Nanobody replacements against a heavy-metal-associated domain-containing protein

The target was a heavy-metal-associated domain-containing protein from the Terrabacteria group.

Target sequence: MPNVGERIELEITGMTCASCAARIEKRLNRIDGVSASVNYATERAAVAYPPEVSPAQLIATIEAIGYAGGLAHQVA

Starting nanobody binder, numbered sequentially: QVQLQESGGGLVEAGGSLRLSCLGSGLSSSFDVRGWFRQAPGKEREFVASIDWEIDKINYADSVKGRFTISRDNAKNTVYLQMSSLKPEDTAVYYCAGIGDGSPIVWGQGTQVTVSS

All structures and binding outcomes described here were computational predictions, and none was measured.

(1) The first mutant combined D32Q, S50F and D101E and was far less likely to bind, by the model, than the starting design, which served as the baseline. Binder D32 and D101 had formed salt bridges with target R27 and R30, respectively, and binder S50 had hydrogen-bonded to the backbone of target A64. The mutant could not be placed reliably on the target, and no single replacement could be blamed.

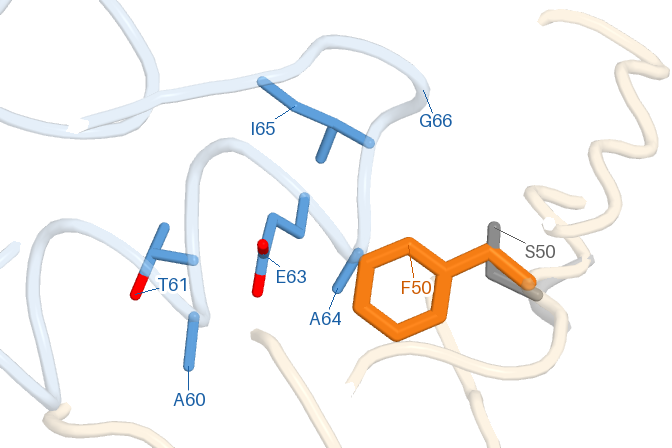
S50F is laid onto the baseline pose near target E63, A64 and I65, with the old side chain gray, the new one orange and target residues blue. Each close-up shows one of several predicted models, with close polar atoms joined by dashes; only those that persist from model to model count as bonds in the text.

(2) D32E, in CDR1, left predicted affinity about the same. The longer acid kept the salt bridge to target R27 and also reached target R30. Elsewhere, binder D52 paired with target R23 and binder F47 met target A64. These added contacts brought no clear benefit, and the replacement was not kept.

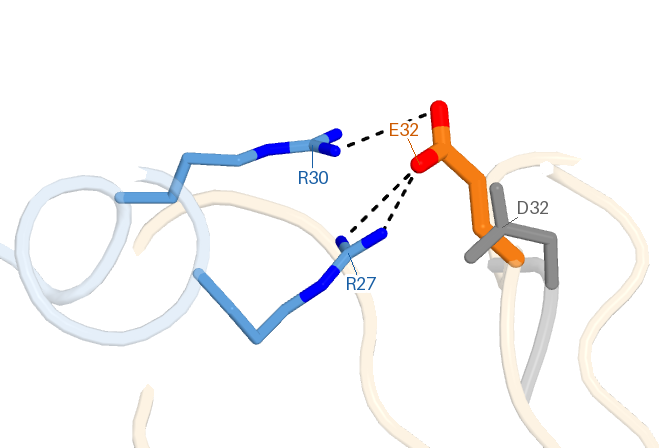
D32E is shown with target R27 and R30.

(3) S50L, in CDR2, produced a large predicted loss. The serine had rested against target A64 and hydrogen-bonded to its backbone, whereas the mutant had no dependable binding mode. Leucine, like the earlier phenylalanine, is bulkier and lacks a hydroxyl, suggesting that this close approach to the target helix suited a small hydrogen-bonding side chain.

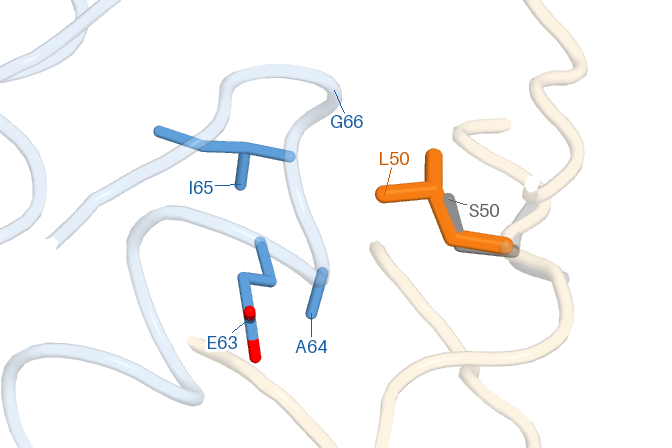
S50L is overlaid on the baseline pose beside target E63, A64, I65 and G66.

(4) Together, D32W, I99D and I105R were computed to be strongly unfavorable. Binder D32 had paired with target R27, while in CDR3, I99 had lain against target T61 and A64, and I105 against target Q57 and A60. No reliable complex emerged. Losing a salt bridge and putting charges into close nonpolar contacts were both plausible causes.

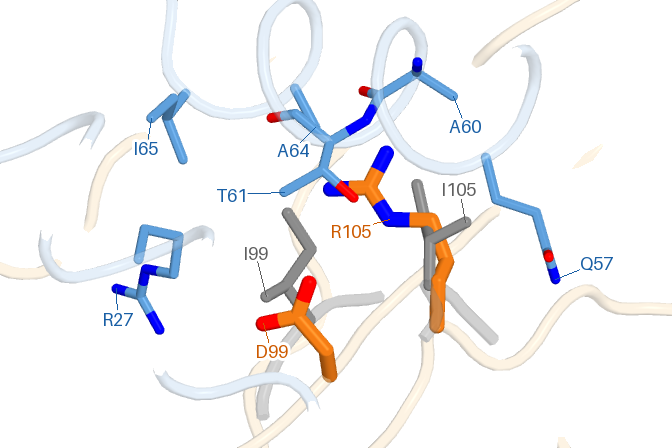
I105R and I99D are overlaid on the baseline pose with target R27, Q57, A60, T61 and A64.

(5) The CDR3 replacement D101Y was neutral in the model and was not retained. Tyrosine lay against target R30 in place of the salt bridge. Binder D32 gained a bridge to that arginine and binder F47 reached target A64, while binder V33 lost target I65. The charge at binder position 101 appeared dispensable, perhaps because other acids could engage the same arginine.

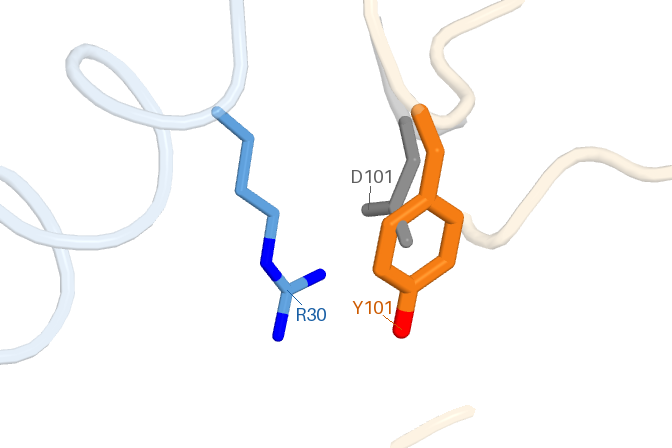
D101Y is shown beside target R30.

(6) A mutant carrying I55W, P104I and I105V was expected to reduce affinity. Binder position 55 still contacted target R23, but position 104 lost target I31, and position 105 exchanged target Q57 for T61. Binder V33 and S50 also lost their close fit to target A64, and binder F37 lost target A60. A looser fit on this helix may have outweighed the new contacts made by binder D32 and F47.

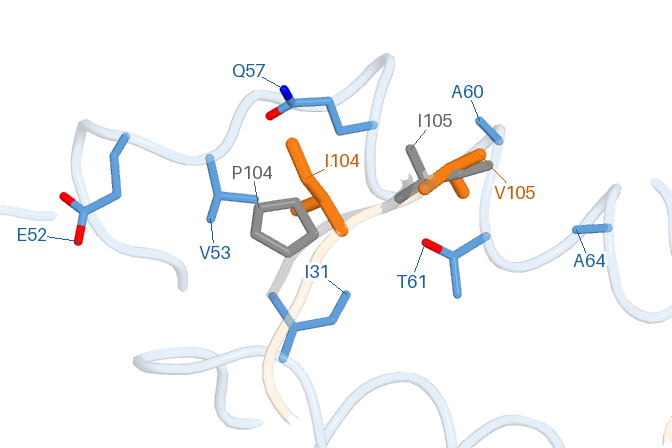
I105V and P104I are shown with target I31, Q57, A60 and T61.

(7) With S29A, in CDR1, predicted binding was essentially unchanged. Neither serine nor alanine made a lasting contact with the target, consistent with a position outside the interface. Binder F47 gained a contact with target A64, but the starting design remained the baseline.

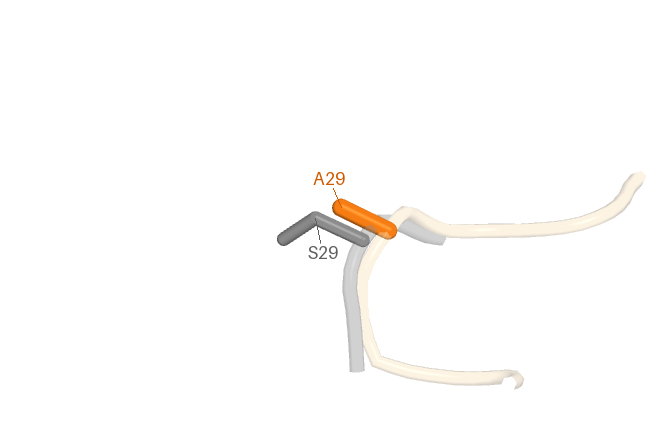
S29A is shown with no target residue close enough to be drawn.

(8) A large predicted loss followed S50R, G102N and I105T. In the baseline, binder S50 had hydrogen-bonded to target A64, binder G102 had made backbone-to-backbone hydrogen bonds with target R30 and D32, and binder I105 had met target Q57 and A60. The mutant's placement was too uncertain to assign contacts. The result matched the earlier ones for bulky residues at binder position 50, although the other replacements may have contributed.

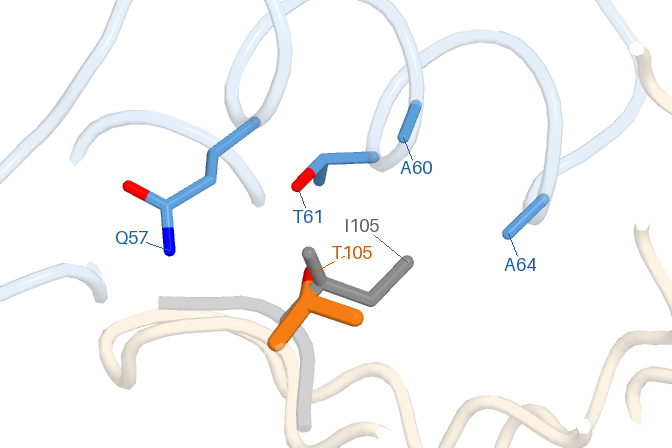
I105T is overlaid on the baseline pose near target Q57, A60, T61 and A64.

(9) D52Q, in CDR2, made the nanobody much less likely to bind, by the model. The aspartate had only grazed target R27 and I65, and the mutant gave no trustworthy complex, so these contacts did not explain the size of the effect. The pairing of binder D52 with target R23 in mutant 2 suggested that its negative charge might matter.

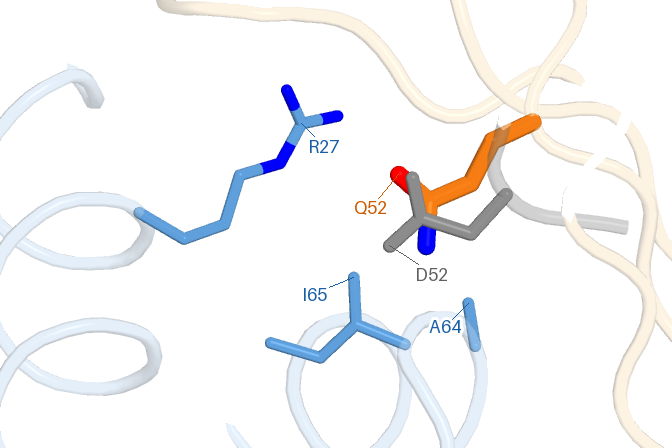
D52Q is shown with target R27, A64 and I65.

(10) The combination of N59Q, G102Y and S103F was computed to be highly unfavorable. Binder N59 had contacted target G66, binder G102 had bonded to the backbone of target R30 and D32, and binder S103 had only brushed target I31. No bound arrangement could be modelled with confidence. Adjacent aromatic rings may have crowded the CDR3 backbone away from the target, but their effects were not isolated.

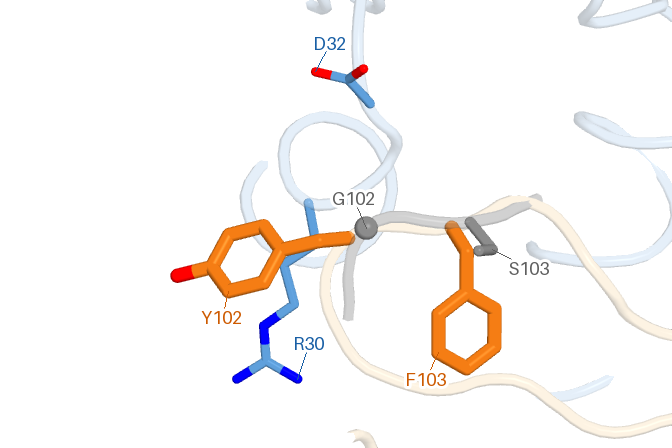
G102Y and S103F are shown near target R30 and D32.

(11) P104D, in CDR3, was expected to reduce affinity sharply. Proline had sat against target I31 and Q57, and the mutant lacked a well-defined position on the target. Aspartate probably fitted poorly beside the nonpolar isoleucine, and removing the proline ring may also have loosened the loop.

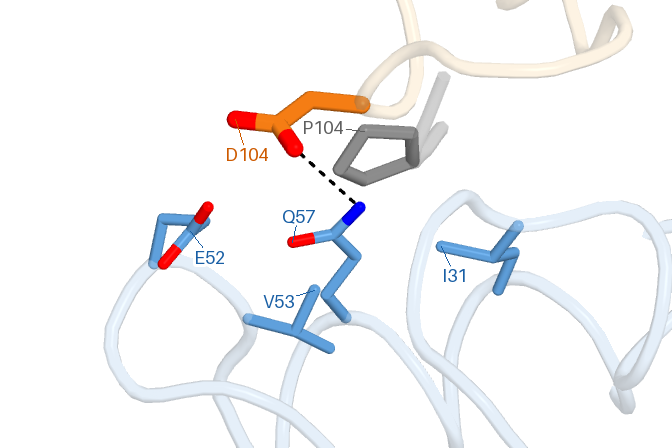
P104D is shown with target I31, E52, V53 and Q57.

(12) I99L, in CDR3, gave a predicted gain, and this mutant became the baseline. Leucine kept the contacts with target T61 and A64 and added one with target R27, while binder D52 formed a salt bridge with target R23. The two side chains have the same size but branch differently, so the gain probably reflected a better fit between the target helices.

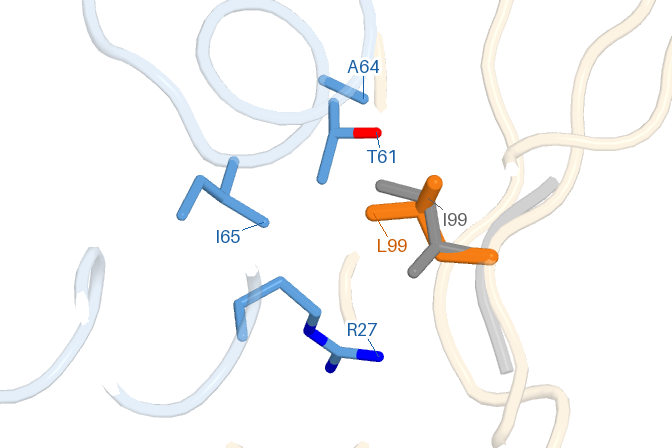
I99L is shown with target R27, T61, A64 and I65.

(13) Adding G100A to the I99L baseline had no appreciable effect on predicted affinity. This CDR3 glycine had made only marginal contact with target R27 and R30, and alanine made none that persisted. The methyl group appeared to be tolerated, but it was not carried forward.

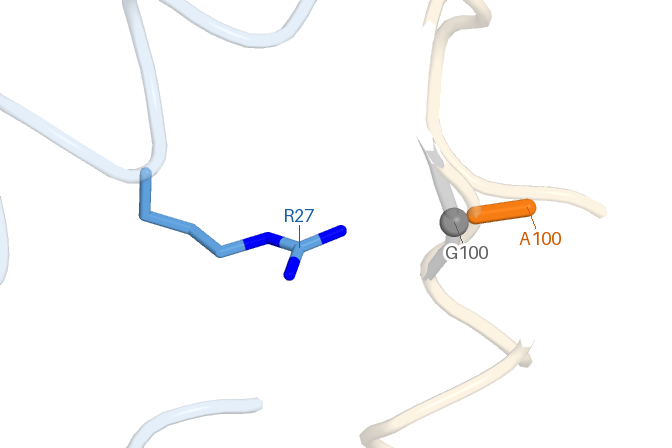
G100A is shown near target R27.

(14) The mutant with N59Y, G102R and I105Y was far less likely to bind than the baseline, by the model. Binder Y59 kept target G66 and added a hydrogen bond to the backbone of target I65, and binder Y105 spread beyond target Q57 and A60 to T61 and A64. Binder R102 gained a salt bridge with target D32 but lost the backbone hydrogen bond to target R30, and binder L99 lost target A64. These losses may have mattered more than the additions, although the contacts did not clearly account for so large a decline.

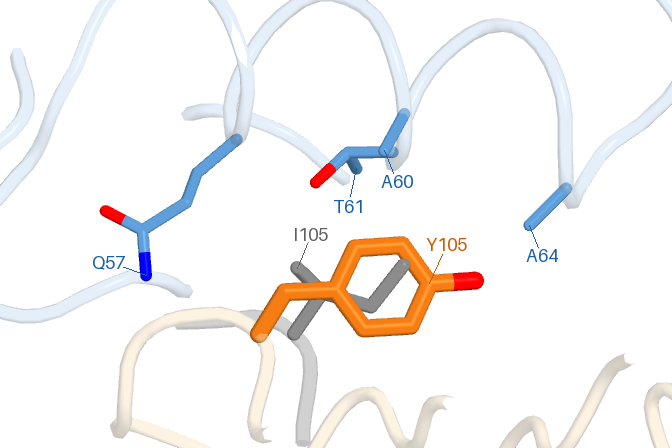
I105Y is shown against target Q57, A60, T61 and A64.

(15) Jointly, R34M, W53F and G100I were expected to enhance affinity, and all three joined I99L in the baseline. None of these positions, one in each CDR, held a steady target contact before or after. The only added contact was a closer fit of binder D32 against target R27. An indirect effect on loop shape was possible, as was a benefit from less positive charge on a binder facing arginines, but no single replacement could be credited.

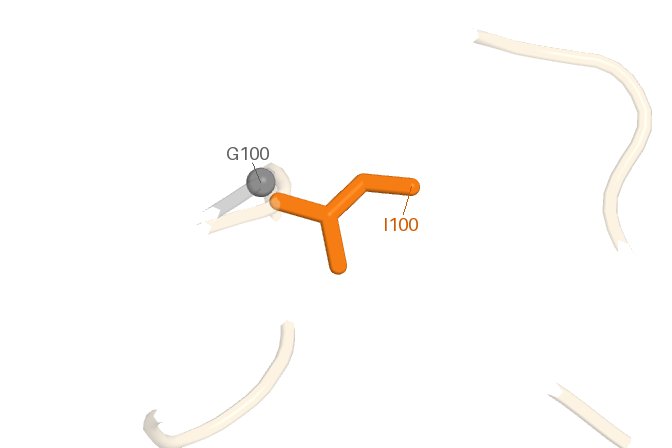
G100I is shown with no target residue near enough to be drawn.

(16) D52F was computed to be unfavorable relative to the updated baseline and was not kept. The ring lay against target R23 and I65, but the salt bridge to R23 disappeared, as did those from binder E54 to target R27 and R30. Together with D52Q, this suggested that neither a neutral amide nor a hydrophobic ring could stand in for the acid.

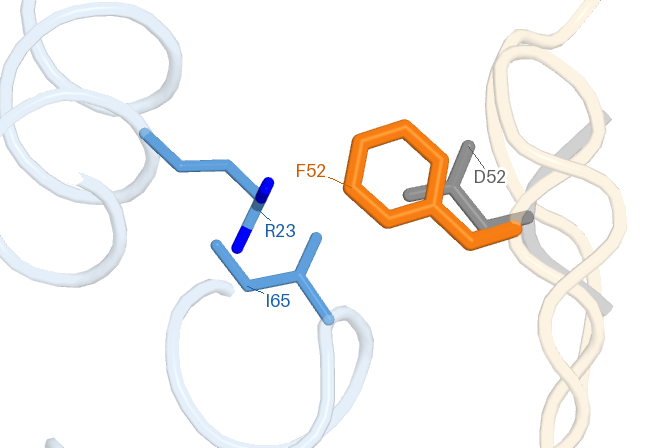
D52F is shown with target R23 and I65.

The best design overall was mutant 15, which carried R34M, W53F, I99L and G100I. It represented a large predicted gain over the start, and its interface was modelled with moderate confidence.

Final sequence: QVQLQESGGGLVEAGGSLRLSCLGSGLSSSFDVMGWFRQAPGKEREFVASIDFEIDKINYADSVKGRFTISRDNAKNTVYLQMSSLKPEDTAVYYCAGLIDGSPIVWGQGTQVTVSS

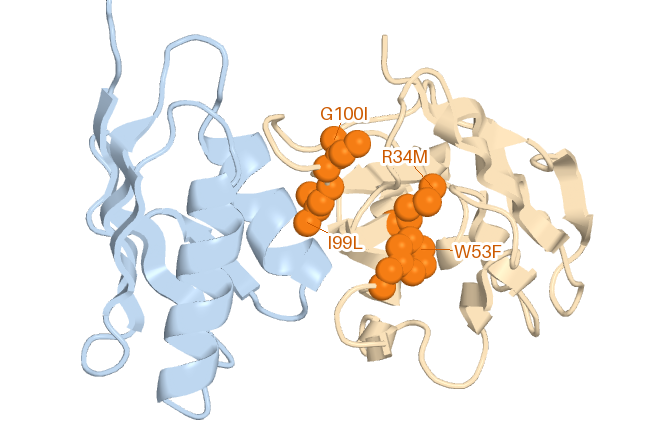
The final complex is shown with the target pale blue, the binder pale orange and the side chains that differ from the start as orange spheres.

The predictions favored a binder that met target R23, R27 and R30 with acids at binder positions 32, 52, 54 and 101. Both replacements of binder D52 were predicted losses, whereas position 32 accepted glutamate and position 101 accepted tyrosine. Against the target helix bearing A60, T61 and A64, the model favored nonpolar side chains, with leucine preferred to isoleucine at binder position 99. Binder V33, F37, F47, I105 and W107 completed that surface, although none was varied alone.

The predictions also favored keeping the small, hydrogen-bonding serine at binder position 50 and the proline at 104. Glycine at 102 probably helped the binder backbone pair with target R30 and D32, but that evidence came only from combined replacements. The changes to avoid, by the model, were bulk at binder position 50 and probably 102, loss of the acid at 52, and an acid at 104, with charges at 99 or 105 also suspect. Extra contacts alone did not ensure a predicted gain, while the grouped replacements at binder positions 34, 53 and 100 gave one without steadily touching the target.